The target is the sulfur carrier subunit of molybdopterin synthase, a small protein involved in making the molybdenum cofactor.

Target sequence: MTVRYFAAARAAAGVEHETVNLQPGATVADLVDTLRARGAALSAVLARCSYLRDGVAVRDTRTPLGDGQTVDVLPPFAGG

Starting antibody Fv: VH: EVQLVESGGGLVQPGGSLRLSCAASGFDFKYYQAHWVRQAPGKGLEWVASIYAALEKTSYADSVKGRFTISADTSKNTAYLQMNSLRAEDTAVYYCARVDEDSGGSPDGFDGGFLYWGQGTLVTVSS VL: DIQMTQSPSSLSASVGDRVTITCRASQSIDDDLAWYQQKPGKAPKLLIYSASTLQSGVPSRFSGSRSGTDFTLTISSLQPEDFATYYCQQQYDKTLTFGQGTKVEIK

The predicted pose of the binder on its target:
């Protein structure tokens, strides 16, 4: 699956996008945990981000993910 | 190159309505926050409304709540400001603006100021 | 709402002068403050963001600093092209409030 980073999340990740391999049945929460484990700077930014799955806002991070899907990582709305 | 172009300004009577457009190019508007800022003739800047289209989040200044609606059509890469119940004090140049996208790694997520501005569109509310 | 009290409202200075403009926030806003320059008939131009970070392409005579809730824009040596109105803006909460502006006039 593909992860795309925007704004402050892009700066913290150091890349615009990456491919991530997840186990079958993995959720958005599982993806976020995987990304946060990669480093302290990225982990701190991700704690405040919102996510899209295939362009649709994720309201519940227990949302399941498939292999061909894209997750967008968006910083919080202006002012928090 | 990032560009923002406002349109839809004009002369309107008090109580009337007008819809402003902010056409974006050089970036995908869906994934960024857009803002409307106005400036009455000879006066300072006043933030009006913001939208984060991908997250379906909006916010409004108290002076326009209930009268103005900010929206987006991501297929047209365009934001809109629907202005209803217009008053003389709404007379202003209306700018749309966007934050600098990648200026730092701030965990607050509102990283940078409004770097990109349109040229503005004049709204005149007069009898 | 967070109020941004900007001072002075206007000032006159000569080319080469050091100019200082201040904004005071009504509450803590961390470093979430931007400074803009606006010339008549033009859109605002971003000078400084995150209180002290100079935007790319902005001359080094501009600088920003913070002490608690007091923020300062400094022009170390005023140039003729610096005749403009300057605004601060808080970016800490959803209301994104601007200061009322400081008009800088050349003597």
């Amino acid at each position: 699956m593909t992860v795309r980073y925007f704004a402050a999340a892009r700066a913290a990740a150091g890349v615009e996008h990456e491919t991530v391999n997840l186990q079958p049945g993995a959720t958005v929460a599982d993806l976020v945990d995987t990304l946060r484990a990669r480093g302290a700077a990225l982990s701190a930014v991700l704690a405040r981000c919102s996510y899209l799955r295939d362009g649709v806002a994720v309201r519940d991070t227990r949302t399941p993910l498939g292999d061909g899907q894209t997750v967008d990582v968006l910083p919080p709305f202006a002012g928090g | 190159e990032v560009q923002l172009v406002e349109s839809g300004g004009g002369l309107v009577q008090p109580g009337g309505s007008l819809r402003l457009s902010c056409a974006a190019s050089g970036f995908d508007f869906k994934y960024y926050q857009a803002h409307w800022v106005r400036q009455a003739p000879g006066k300072g800047l006043e933030w009006v409304a913001s939208i984060y289209a991908a997250l379906e989040k909006t916010s409004y200044a108290d002076s326009v709540k209930g009268r103005f609606t900010i929206s987006a059509d991501t297929s047209k890469n365009t934001a809109y400001l629907q202005m209803n119940s217009l008053r003389a004090e709404d007379t202003a140049v209306y700018y749309c603006a966007r934050v600098d996208e990648d200026s730092g790694g701030s965990p607050d997520g509102f990283d940078g100021g409004f770097l990109y501005w349109g040229q503005g569109t004049l709204v005149t509310v007069s009898s | 709402d967070i109020q941004m009290t900007q001072s002075p409202s206007s000032l006159s200075a000569s080319v080469g002068d050091r100019v200082t403009i201040t904004c005071r926030a009504s509450q803590s806003i961390d470093d979430d403050l931007a400074w803009y320059q606006q010339k008549p008939g033009k859109a605002p131009k971003l000078l400084i963001y995150s209180a002290s970070t100079l935007q790319s392409g902005v001359p080094s005579r501009f600088s920003g600093s913070r002490s608690g809730t007091d923020f300062t824009l400094t022009i170390s040596s005023l140039q003729p092209e610096d005749f403009a109105t300057y605004y601060c803006q808080q970016q800490y909460d959803k209301t994104l409030t601007f200061g009322q502006g400081t008009k800088v006039e050349i003597k």

The target's site includes a strand surface bearing Phe6, Leu52 and Leu74, nearby helices, several arginines, and the tail from Pro75 to Gly80. Antibody residues are numbered sequentially along each chain. All structures and binding outcomes here come from computation, not from the lab. Each design modifies the incumbent, the best design so far.

## Design 1

Glutamates go in place of heavy-chain Gln33 and light-chain Gln91, aspartate in place of heavy-chain Pro107, and serine in place of heavy-chain Asp111. Only Gln33 has substantial contacts, including hydrogen bonds to the target's Pro76 and Ala78 backbone. Is the target held more firmly?

No, about as firmly, the prediction says. The heavy-chain glutamate loses those bonds, having no side-chain donor, but still meets target Phe77. Heavy-chain Val99 joins it, perhaps compensating, while Ser50 and Lys57 of that chain let go.

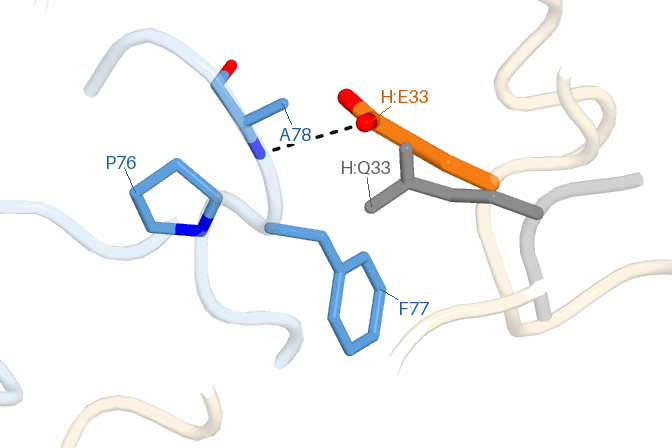
Glutamate (orange) in place of heavy-chain Gln33 (gray), beside target Pro76, Phe77 and Ala78 (blue). Each close-up shows one of several predicted models, with close polar atoms joined by dashes; the text follows the consensus of the predictions, so the two can differ.

## Design 2

How does binding respond to just the glutamates in place of heavy-chain Gln33 and light-chain Gln91, both beside the target's tail?

Predicted binding is essentially unchanged. The same hydrogen bonds vanish, but the pose shifts: heavy-chain Val99 and Phe110 reach target Phe77, possibly offsetting the loss.

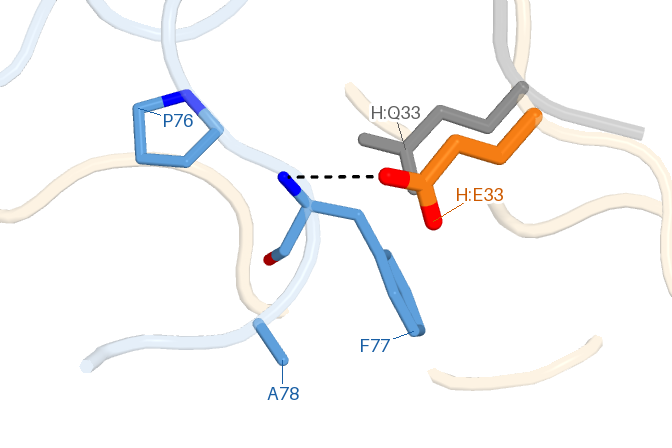
Glutamate in place of heavy-chain Gln33, with target Pro76 to Ala78.

## Design 3

The heavy chain takes leucines in place of Tyr32 and Phe110, phenylalanine in place of Leu55, and tyrosine in place of Ser59. Its Tyr32 touches target Phe6, its Leu55 target Ser50 and Leu74, and its Ser59 target Phe77. Does this give a better binder?

No, a far worse one is predicted, with no reliable pose. The added rings may crowd the interface, but no single mutation can be blamed.

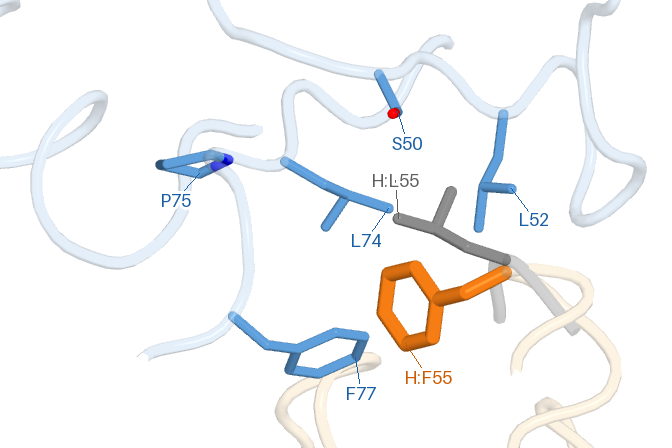
Phenylalanine in place of heavy-chain Leu55, with target Ser50, Leu52 and Leu74.

## Design 4

Serine goes in place of heavy-chain Tyr32, which rests on target Phe6, and glutamate in place of heavy-chain Asp111, which grazes target Ala8. Stronger or weaker?

Neither; modelled binding is comparable, and the starting design remains the incumbent. The serine loses contact, while the longer glutamate reaches target Ala7 and heavy-chain Glu101 forms a backbone hydrogen bond there. Gains and losses may cancel.

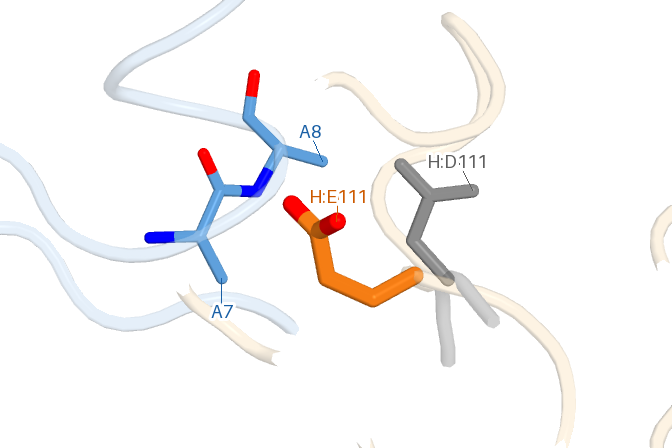
Glutamate in place of heavy-chain Asp111, with target Ala7 and Ala8.

## Design 5

Phenylalanine goes in place of heavy-chain Gly112, which has no lasting contact, and proline in place of light-chain Lys94, which brushes target Ala78 and Gly79. What happens to binding?

Predicted binding increases, and both mutations carry forward. The phenylalanine lies against target Pro76 and Ala78, and the proline against target Gly79. Together they probably bury more of the tail, whose nonpolar residues suit such rings.

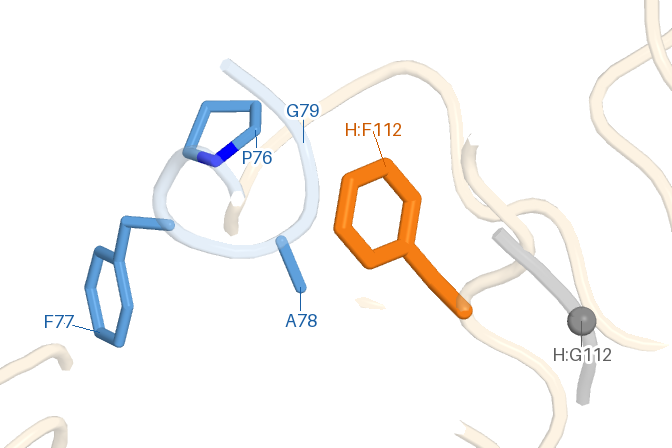
Phenylalanine in place of heavy-chain Gly112, with target Pro76 to Gly79 and the old binder overlaid on the new pose.

## Design 6

Heavy-chain Leu55 touches target Ser50, and heavy-chain Glu56 forms a salt bridge with target Arg59. Would you agree that aspartate in place of Leu55, with tryptophan in place of Glu56, beats the incumbent?

The prediction disagrees: binding is far worse, and the pose uncertain. Putting charge in a greasy spot while removing a salt bridge is a plausible cause.

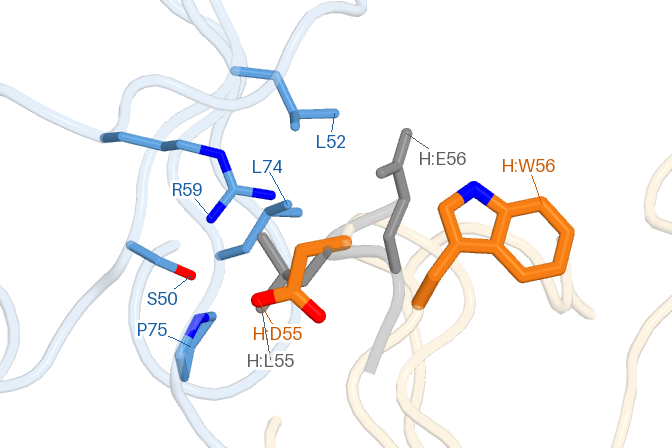
Aspartate and tryptophan in place of heavy-chain Leu55 and Glu56, with target Ser50, Arg59 and Leu74.

## Design 7

Glycines go in place of heavy-chain Tyr52, which spans target Leu74 to Phe77, and heavy-chain Phe112, which covers target Pro76 and Ala78. Is the grip firmer?

No, it is predicted to be much less firm, and no dependable pose emerges. Removing both rings probably strips support from the tail and loosens the binder's loops.

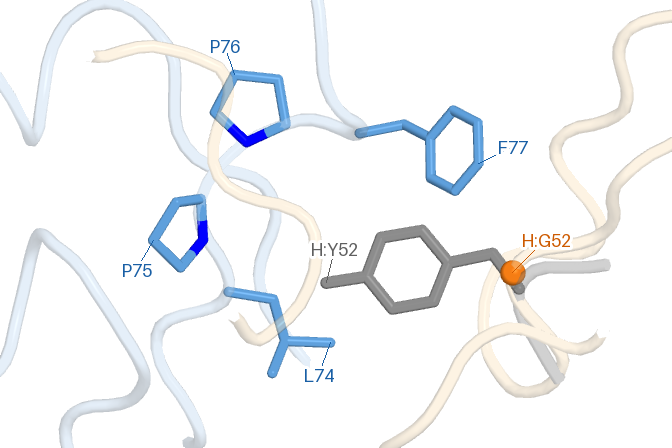
Glycine in place of heavy-chain Tyr52, with target Leu74 to Phe77.

## Design 8

The heavy chain takes glutamate in place of Gln33, valine in place of Glu56, glycine in place of Thr58, and methionine in place of Asp108. The first two original residues bond to the target's tail and Arg59 respectively; the others only skim the target. How would you characterise the outcome?

Computed binding is severely impaired, without a trustworthy pose. Since earlier designs tolerate the Gln33 mutation, suspicion falls on the lost salt bridge or the combination.

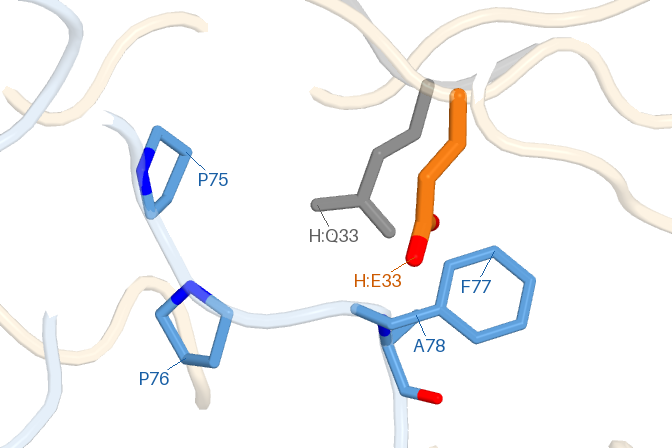
Glutamate in place of heavy-chain Gln33, overlaid on the earlier pose, with target Pro75 to Ala78.

## Design 9

Phenylalanine goes in place of heavy-chain Tyr52, which lines the tail and hydrogen-bonds to the target's Pro75 backbone. Serine goes in place of heavy-chain Pro107, which has no stable contact. Would ordering this get you a better binder?

Yes, a better predicted binder, and it becomes the incumbent. The ring still meets target Leu74, Pro75 and Phe77, so the hydroxyl seems dispensable. The serine stays unengaged, heavy-chain Phe110 gains target Ala7, and heavy-chain Tyr32 loses target Phe6. These contacts do not clearly explain the gain.

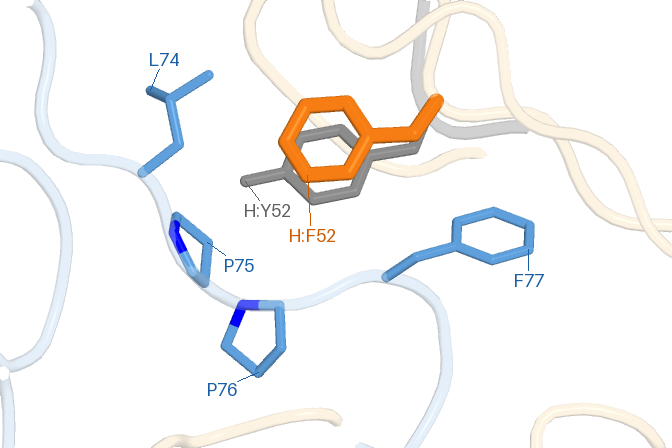
Phenylalanine in place of heavy-chain Tyr52, with target Leu74 to Phe77.

## Design 10

The heavy chain takes leucine in place of Ile51, tyrosine in place of Ser107, and lysine in place of Gly109, alongside glutamate in place of light-chain Asp93. None of the originals does more than graze the target. Would you call the result stronger or weaker?

Neither; predicted binding is similar, so the incumbent stays. The tyrosine reaches target Ala11, Ala12 and Ala41, but heavy-chain Glu101 and Phe110 lose their packing against target Ala7, perhaps an even trade.

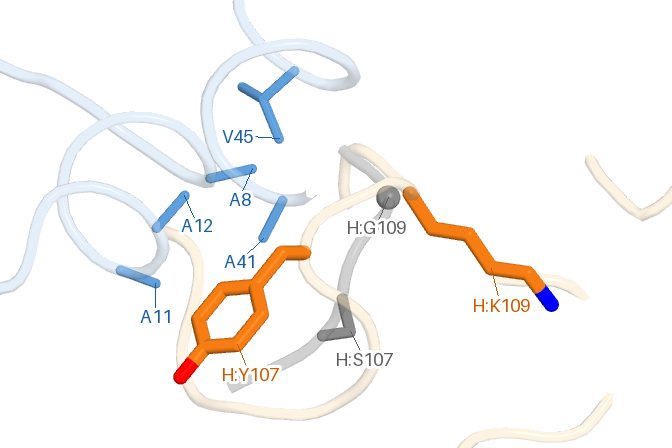
Tyrosine and lysine in place of heavy-chain Ser107 and Gly109, with target Ala8, Ala11, Ala12 and Ala41.

## Design 11

Heavy-chain Tyr31 hydrogen-bonds to target Arg4 and covers the target's Phe6, Leu52 and Leu74. Heavy-chain Phe110 nestles between the target's helices and tail prolines. What follows from leucine in place of Tyr31 and isoleucine in place of Phe110?

Modelled binding decreases sharply. The leucine keeps only target Phe6 and Leu74, and the isoleucine only target Pro76. Smaller, branched side chains apparently lack the rings' reach.

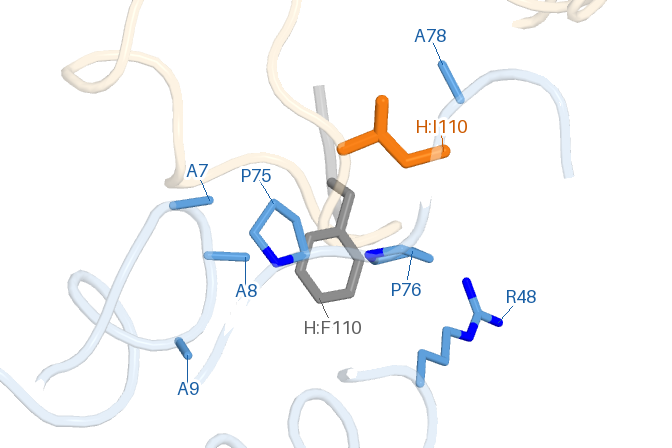
Isoleucine in place of heavy-chain Phe110, with target Ala7, Arg48, Pro75 and Pro76.

## Design 12

Aspartate goes in place of heavy-chain Ser50, which touches target Phe77. Tyrosine goes in place of heavy-chain Glu101, which meets the target's Phe6, bonds to its Ala7 backbone and pairs with its Arg10. Someone claims this binds better: do you agree?

The prediction says it binds far worse. The aspartate loses contact, and the tyrosine merely rests on target Ala7. Charge probably suits the target's aromatic ring poorly, and tyrosine cannot replace a salt bridge.

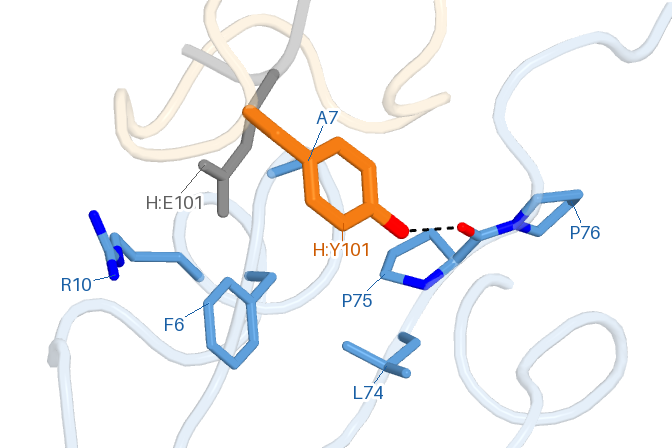
Tyrosine in place of heavy-chain Glu101, with target Phe6, Ala7 and Arg10.

## Design 13

Valine goes in place of heavy-chain Leu55, which touches target Ser50 and bonds through its backbone to target Arg59. Glycine goes in place of heavy-chain Ser106, which brushes target Ala11. Is the target bound more firmly?

No, less firmly, as modelled. The valine only skims target Ser50, Ala57 and Leu74, suggesting it is too short, and the glycine finds no regular partner.

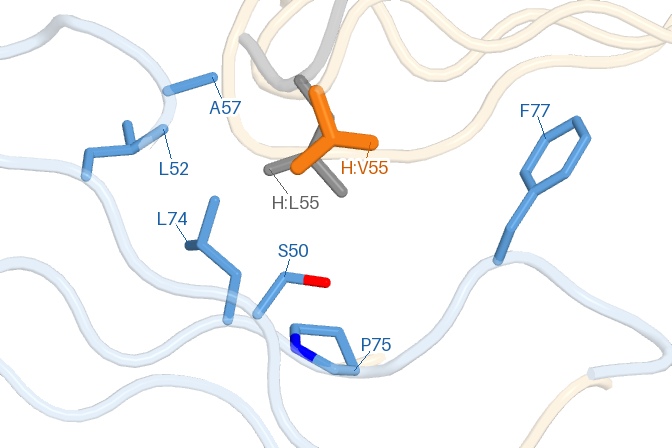
Valine in place of heavy-chain Leu55, with target Ser50, Ala57 and Leu74.

## Design 14

Valine again goes in place of heavy-chain Leu55, now with phenylalanine in place of heavy-chain Glu56, the partner of target Arg59. How does binding fare?

Predicted binding is impaired. The valine again makes only glancing contact, while the phenylalanine leans on target Ala57. That packing apparently cannot repay the loss of both leucine and salt bridge.

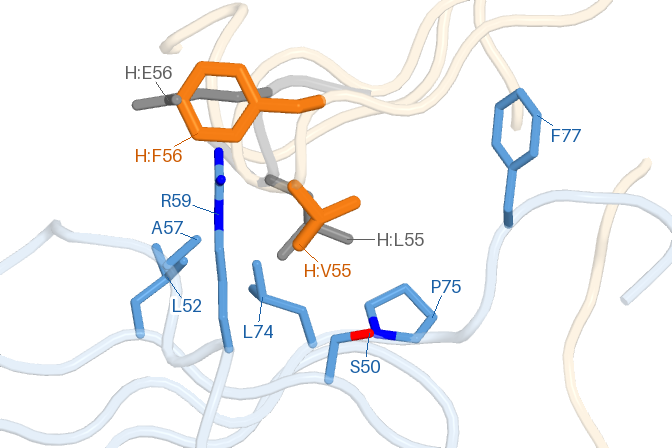
Valine and phenylalanine in place of heavy-chain Leu55 and Glu56, with target Ser50, Ala57 and Arg59.

## Design 15

Arginine goes in place of heavy-chain Phe110, whose many neighbours include target Arg48, and serine in place of heavy-chain Phe112, which sits on target Pro76. Is this a better binder?

No, a worse one is expected. The arginine lands near target Arg48, where like charges probably repel, and the serine holds no contact. Losing the packing of both rings likely matters too.

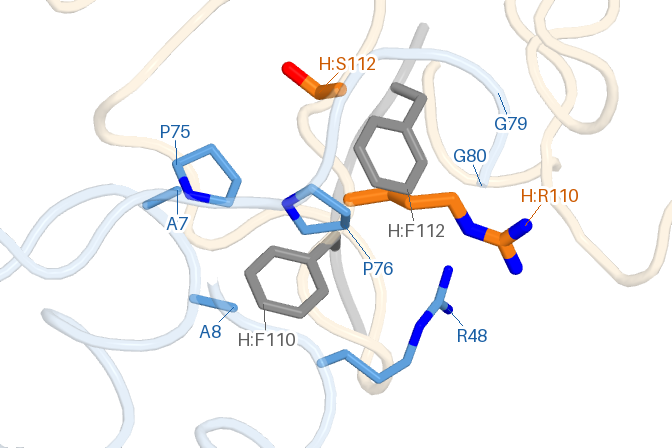
Arginine and serine in place of heavy-chain Phe110 and Phe112, with target Arg48, Pro75 and Pro76.

## Design 16

Phenylalanine goes in place of heavy-chain Tyr31, which bonds to target Arg4, and isoleucine in place of heavy-chain Phe112, which touches target Pro76. Is binding stronger or weaker?

Weaker, by prediction. The new ring keeps tyrosine's packing but lacks the hydroxyl for that bond, and the isoleucine loses the tail. Either loss could outweigh a new salt bridge from heavy-chain Asp108 to target Arg48.

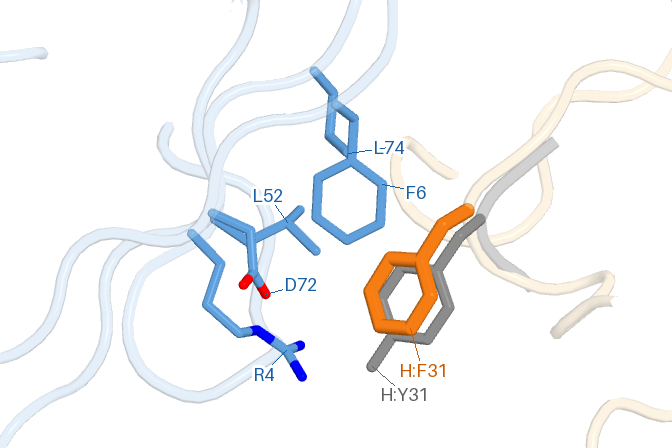
Phenylalanine in place of heavy-chain Tyr31, with target Arg4, Phe6, Leu52 and Leu74.

## Design 17

The heavy chain takes leucine in place of Lys57, which touches target Phe77, and glycine in place of the unengaged Ser103. The light chain takes tryptophan in place of Tyr92 and tyrosine in place of Leu96, where both originals graze the tail's end. What happens to binding?

Computed binding increases, making this the incumbent. The tryptophan covers target Gly79 and Gly80, with a backbone hydrogen bond to the latter. The new tyrosine bonds to the target's Phe77 backbone and meets its Ala78, while the new leucine keeps contact with target Phe77 and the glycine stays free. Fuller enclosure of the tail probably helps, though no mutation is tested alone.

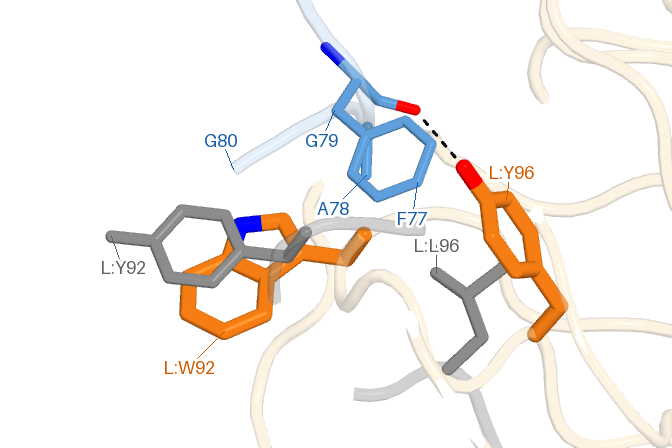
Tryptophan and tyrosine in place of light-chain Tyr92 and Leu96, with target Phe77 to Gly80.

## Design 18

Heavy-chain Phe52 meets target Leu74, Pro75 and Phe77, and heavy-chain Ala54 meets target Leu52. Would you agree that tryptophan in place of Phe52, with valine in place of Ala54, binds better?

The prediction disagrees: it binds far worse and has no convincing pose. Enlarging both side chains may overfill a snug region.

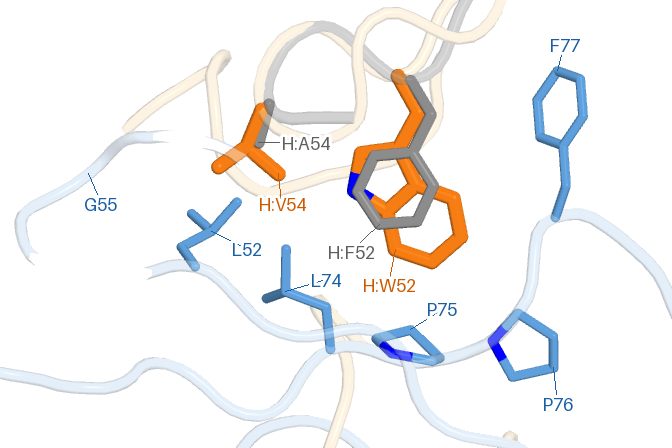
Tryptophan and valine in place of heavy-chain Phe52 and Ala54, overlaid on the earlier pose, with target Leu52, Leu74 and Phe77.

## What this target wants

Design 17, which inherits the mutations of designs 5 and 9, is the best overall. It is predicted to bind far better than the start, with moderate confidence in its interface.

Final sequence: VH: EVQLVESGGGLVQPGGSLRLSCAASGFDFKYYQAHWVRQAPGKGLEWVASIFAALELTSYADSVKGRFTISADTSKNTAYLQMNSLRAEDTAVYYCARVDEDGGGSSDGFDFGFLYWGQGTLVTVSS VL: DIQMTQSPSSLSASVGDRVTITCRASQSIDDDLAWYQQKPGKAPKLLIYSASTLQSGVPSRFSGSRSGTDFTLTISSLQPEDFATYYCQQQWDPTYTFGQGTKVEIK

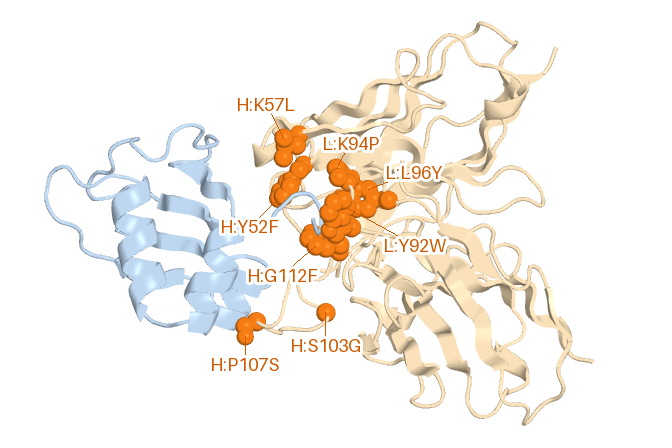
The final complex, with the target pale blue, the binder pale orange, and side chains that differ from the start as orange spheres.

The predictions favor surrounding the target's tail with rings and nonpolar side chains: heavy-chain Phe52, Leu57 and Phe112, and light-chain Trp92, Pro94 and Tyr96. Heavy-chain Phe110 links the tail's prolines to the target's helices. Heavy-chain Gln33 adds hydrogen bonds to the tail's backbone, though these seem replaceable in the starting design.

On the target's strands, they favor heavy-chain Tyr31, offering both a ring and a hydroxyl, beside a small Ala54 and a full-length Leu55 on the same chain. Acidic side chains suit the target's arginines, with heavy-chain Glu56 facing target Arg59, and heavy-chain Glu101 and Asp102 near target Arg10.

They disfavor removing the central rings, enlarging heavy-chain positions 52 and 54 together, placing acids at heavy-chain positions 50 or 55, and bringing positive charge toward target Arg48. Because every design changes several residues, each preference remains an inference.